# A nanobody against a strand surface of SecA

The surface of interest is a patch of β-strands and adjoining loops, where leucines lie among polar and positively charged residues. It belongs to a sequence from Bacillaceae listed as preprotein translocase subunit SecA, possibly a single domain of the protein. All structures and binding effects described here are computed, and none is measured.

Target sequence: MYLVHFFENKIELLNQLLGSVPAVGEMITVKGRKGKVTDVNQIDDKHVHVQITVEKVVVKNKLTAADLAKKKKR

Starting nanobody: QVQLQESGGGLVEAGGSLRLSCLGSGLDADLLLMGWFRQAPGKEREFVASINRDGDTTNYADSVKGRFTISRDNAKNTVYLQMSSLKPEDTAVYYCAGVDSYYNFVWGQGTQVTVSS

Residues are numbered sequentially along each chain, without an antibody numbering scheme. Each mutant is made from and compared with the parent, the best design so far. The first parent is the starting nanobody, which has no reliably modelled position on the target.

## 1. S50D, T57K and Y103T

With S50D and T57K in CDR2 and Y103T in CDR3, the predicted effect is negative. The swaps add two opposite charges and remove an aromatic ring. Neither parent nor mutant docks convincingly, so no contact explains the loss.

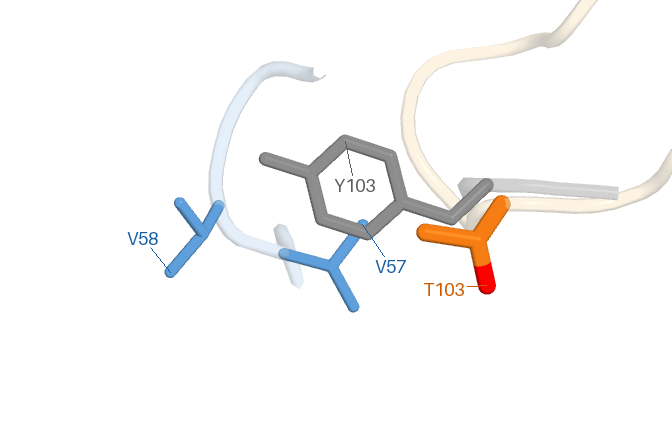
Y103T near target V57 and V58, with the parent laid onto the mutant's pose, the old side chain gray, the new one orange and target residues blue. In every panel, a dashed line is a polar contact in that particular model; the text goes by what most predictions agree on, which may be fewer bonds.

## 2. S50I, N59Y and V99D

The combination of S50I, N59Y and V99D is expected to be a weaker binder. CDR2 gains hydrophobic bulk, while CDR3 trades a nonpolar group for a carboxylate. The binder's placement remains uncertain, and the parent stays.

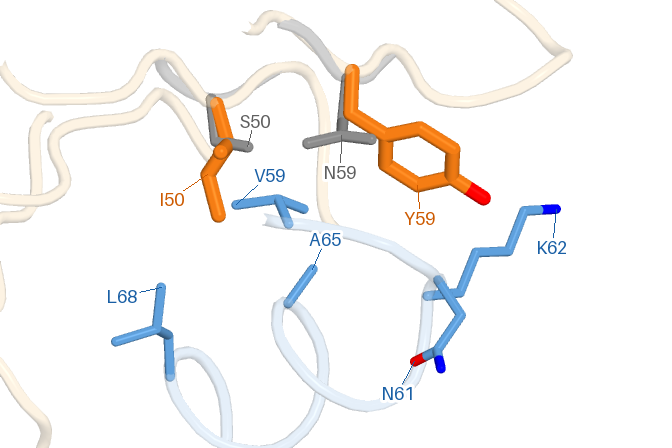
N59Y and S50I near target V59, N61 and K62, with the parent overlaid on the mutant's pose.

## 3. L33F, S50A and F105G

A mutant carrying L33F, S50A and F105G underperforms in silico. It gains a ring in CDR1, loses a hydroxyl in CDR2 and gives up a whole side chain in CDR3. Without a dependable model of the complex, these effects cannot be separated.

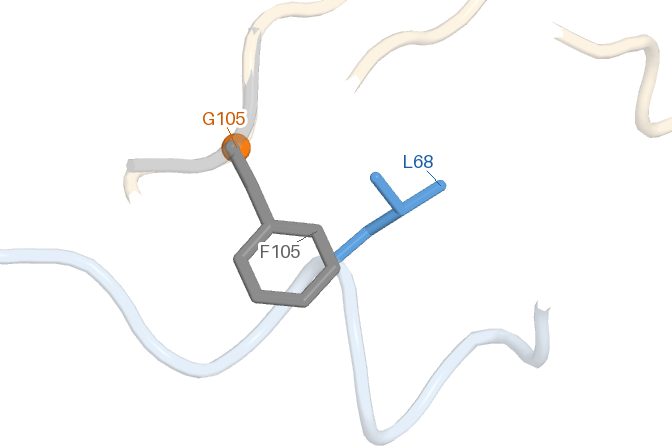
F105G near target L68, with the parent superposed on the mutant's pose.

## 4. G35E, S50Y and Y103F

Together, G35E, S50Y and Y103F are predicted to weaken binding. Two small residues become much larger, one of them charged, and binder position 103 loses its hydroxyl. Crowding is conceivable, but there are no trustworthy contacts to show it.

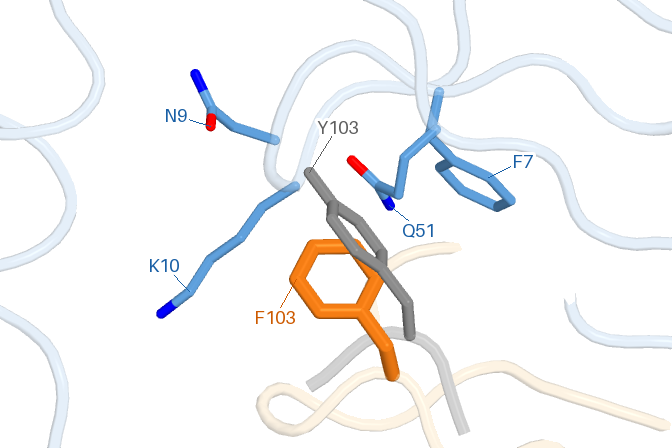
Y103F near target F7, N9 and K10, with the parent laid onto the mutant's pose.

## 5. T57V, N59L and Y103I

The swaps T57V, N59L and Y103I leave predicted binding about the same. Each replaces a side chain able to hydrogen-bond with an aliphatic one. This added hydrophobicity yields no settled pose, and the parent is kept.

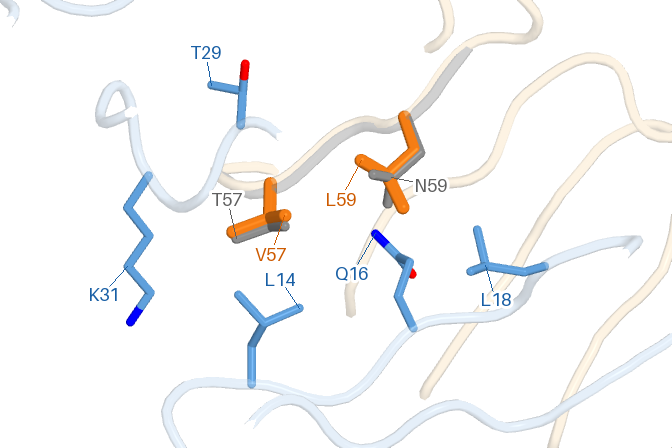
T57V and N59L near target L14, Q16 and L18, with the parent overlaid on the mutant's pose.

## 6. L33F, S50N and V99M

For L33F, S50N and V99M, the predicted effect is negative. Each CDR receives a larger side chain: a ring, an amide and a flexible thioether, respectively. The complex is still poorly defined, leaving the cause open.

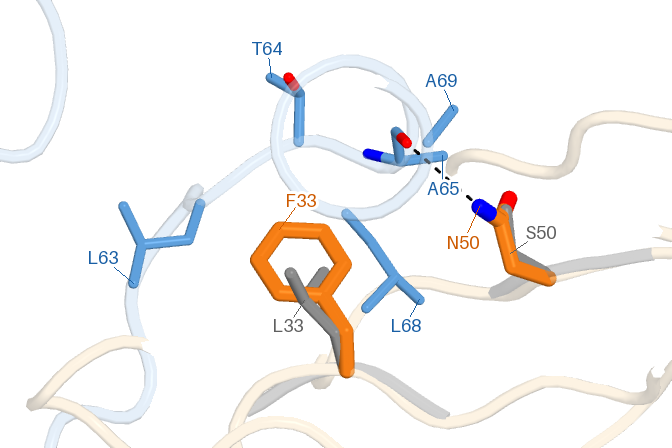
L33F and S50N near target L63, A65 and L68, with the parent superposed on the mutant's pose.

## 7. G35K, A97Y and V99I

Combining G35K, A97Y and V99I gives what is expected to be a weaker binder. Lysine and tyrosine need far more room than the glycine and alanine they replace, whereas isoleucine adds just one carbon. No credible interface emerges to show which matters.

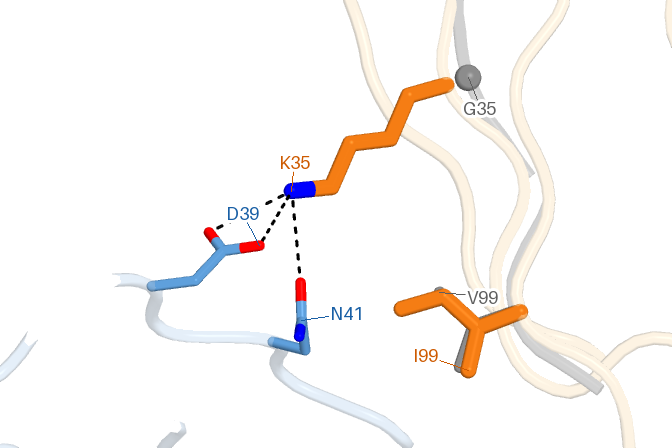
G35K and V99I near target D39 and N41, with the parent laid onto the mutant's pose.

## 8. N59R, V99Y and F105Y

With N59R, V99Y and F105Y, predicted binding is essentially unchanged. Unlike its parent, however, this mutant takes up a defined pose. Binder R59 lies against target L18 and forms a salt bridge with target E26, using both its aliphatic stem and its charged tip.

In CDR3, Y99 meets target L3 and L17, and Y105 meets target M1 and K46. These plausible contacts bring no overall gain, so the swaps are not carried forward.

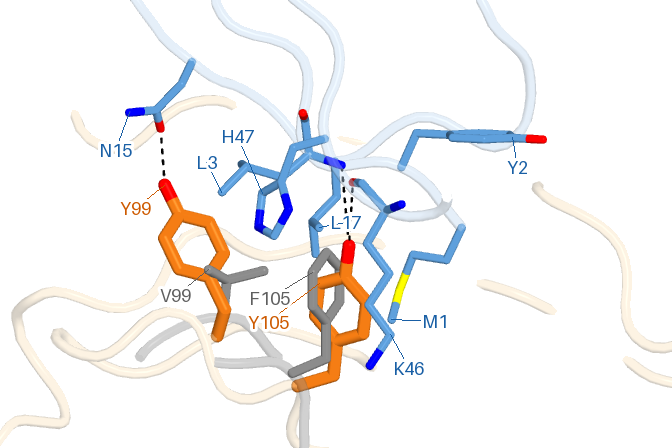
F105Y and V99Y with target M1, L3, L17 and K46.

## 9. Y103L

On its own, Y103L underperforms in silico. A flat ring and its hydroxyl give way to a smaller, branched side chain in CDR3. The loss belongs to this swap in this parent, but with neither design reliably docked, its structural basis is unknown.

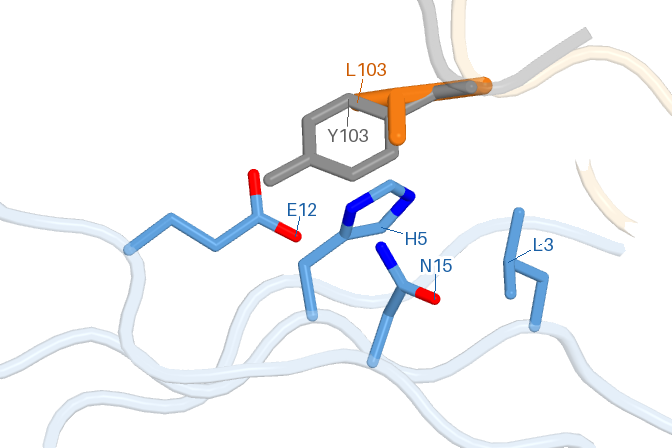
Y103L near target L3, H5 and N15, with the parent overlaid on the mutant's pose.

## 10. L33E

The predicted effect of L33E is roughly neutral. Replacing leucine with a charged glutamate is a substantial chemical change in CDR1, yet the pose stays unresolved. The result says little about what a formed interface would tolerate, and the parent remains.

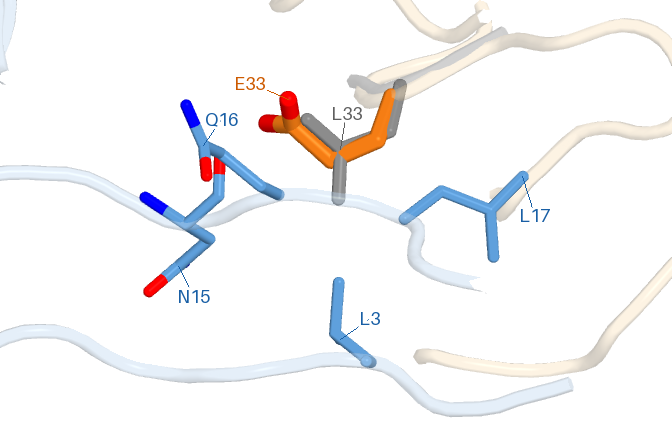
L33E near target L3, N15, Q16 and L17, with the parent superposed on the mutant's pose.

## 11. G35V

G35V is predicted to weaken binding. No firm contacts are available to explain this, but the mutants with glutamate or lysine here also fare worse. One possible inference is that this CDR1 position has little room for a side chain.

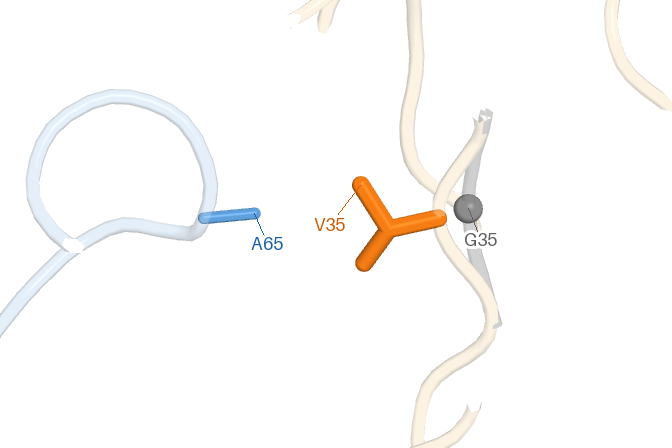
G35V near target A65, with the parent laid onto the mutant's pose.

## 12. L33I, G35L and F105W

The mutant with L33I, G35L and F105W is expected to be a weaker binder, and its position on the target is indeterminate. The result fits a preference for glycine at binder position 35, though the shifted branch at 33 or the larger ring at 105 could also be responsible.

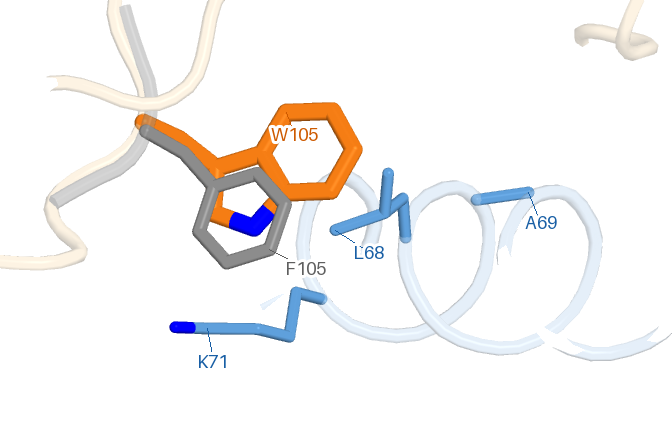
F105W near target L68, A69 and K71, with the parent overlaid on the mutant's pose.

## 13. S50V, V99Y and Y103T

Taken together, S50V, V99Y and Y103T underperform in silico. Binder Y99, which touches target leucines in mutant 8, finds no dependable partner here. Every mutant that replaces binder S50 has lost ground, although always with other swaps present.

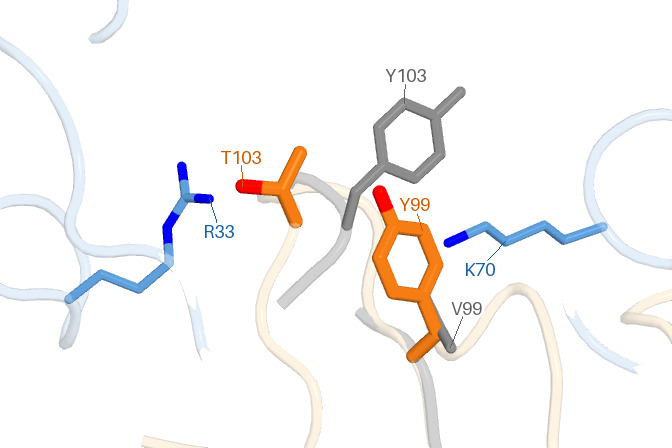
Y103T and V99Y near target R33 and K70, with the parent superposed on the mutant's pose.

## 14. N59V

N59V is predicted to strengthen binding. Where the parent has no settled pose, this mutant docks with its CDR2 residue V59 against target Q16 and L18. A compact nonpolar group plausibly covers the leucine and the glutamine's methylene groups at less cost than burying an amide.

Leucine and tyrosine at this position bring no gain in earlier mutants, so hydrophobicity may not be enough, though their companion swaps cloud the comparison. The N59V mutant becomes the parent.

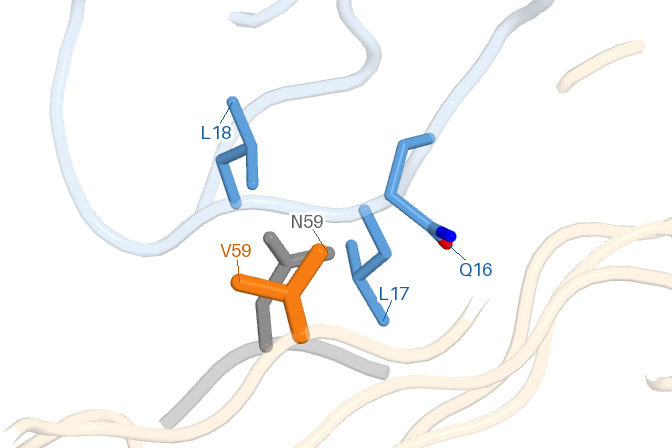
N59V with target Q16, L17 and L18.

## 15. F105Y

Adding F105Y to the new parent has a negative predicted effect. In the parent, binder F105 nestles among target M1, Y2, L3, L17, K46 and H47. With tyrosine, the complex no longer has a reliable pose.

The added hydroxyl may be awkward to accommodate in this largely nonpolar setting. Since Y105 does contact the target in mutant 8, any such penalty probably depends on the surrounding residues. The parent keeps F105.

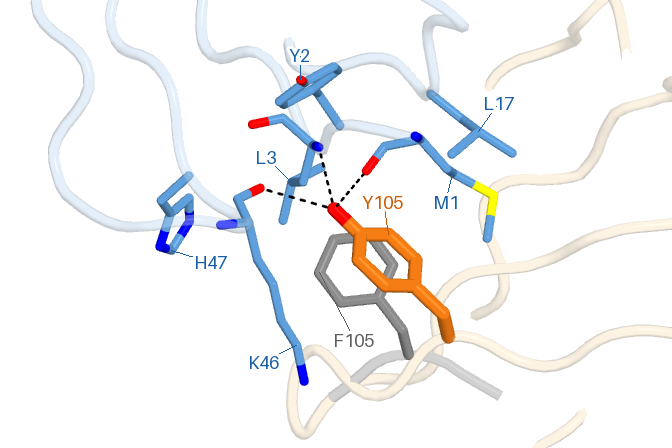
F105Y with target M1, Y2, L3, L17, K46 and H47.

## 16. L33P, R53K and Y103L

With L33P, R53K and Y103L, the mutant outperforms the parent in silico by a large margin. Binder P33 keeps the leucine's contacts with target N15, Q16 and L17 and also reaches L3. Its ring may stiffen CDR1 while offering a compact nonpolar surface.

Binder L103 stays against target L3 but gives up the tyrosine's contact with H5. Neither arginine nor lysine at binder position 53 holds a steady contact with the target.

Elsewhere, binder I51 and N52 gain backbone hydrogen bonds to target Q16, and binder D54 gains a salt bridge with target K31. Binder F37 loses contact with target L17, and binder V59 with target Q16. This pattern suggests a shift that seats CDR2 more closely along the target strand.

No single swap can take the credit, and Y103L alone is unfavorable in the starting nanobody. All three are carried forward.

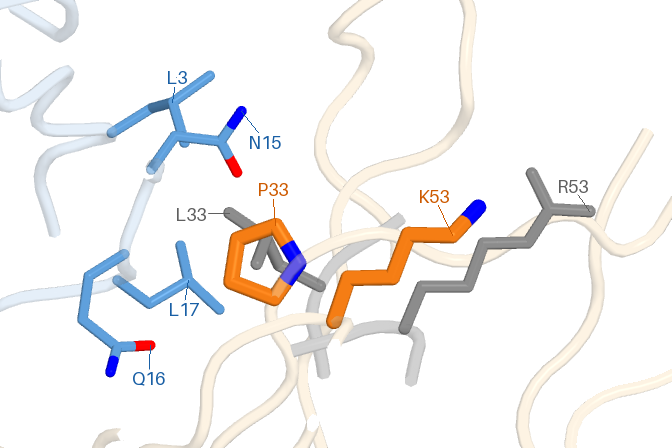
L33P and R53K with target L3, N15, Q16 and L17.

## The resulting design

The best design overall is mutant 16, which carries L33P, R53K, N59V and Y103L. It has a confidently modelled interface and is expected to be a much stronger binder than the starting nanobody.

Final nanobody: QVQLQESGGGLVEAGGSLRLSCLGSGLDADLLPMGWFRQAPGKEREFVASINKDGDTTVYADSVKGRFTISRDNAKNTVYLQMSSLKPEDTAVYYCAGVDSYLNFVWGQGTQVTVSS

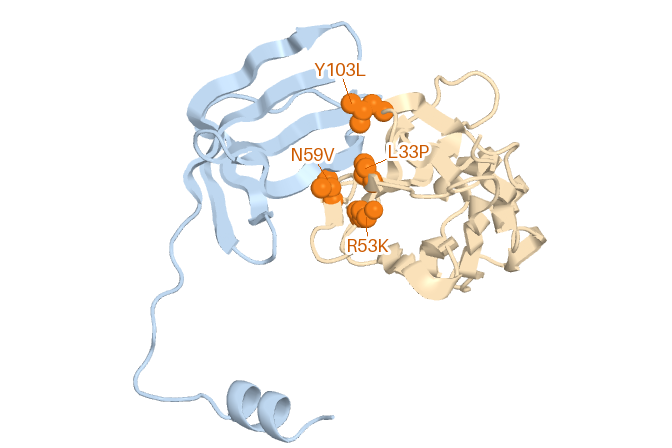
The whole final complex, with the target pale blue, the binder pale orange and the side chains that differ from the start as orange spheres.

## What the target wants from a binder

The predictions favor nonpolar cover for target M1, L3 and L17. Binder F105 spans this patch with an unsubstituted aromatic ring, while the smaller P33, V99 and L103 gather around L3. Binder A97 and framework residues F37 and W107 lie against M1. Target L18 is covered by binder F47 and V59, and that valine is the only swap to improve predicted binding on its own.

Alongside this packing, the modelled interface relies on polar pairing by CDR2. Binder I51, N52 and T57 make backbone hydrogen bonds with target Q16, and the small hydroxyl side chain of S50 bonds to the backbone of target L17. Target K31 calls for acidic partners, supplied by binder D54 and D56, and its backbone hydrogen-bonds with binder T57.

The predictions argue against a hydroxyl on binder F105 in this setting, against enlarging G35 and, less directly, against replacing S50. The last two cautions come from designs without a settled pose. Overall, they favor compact nonpolar side chains and a phenyl ring over the hydrophobic patch, bordered by backbone hydrogen bonds and negative charge facing target K31.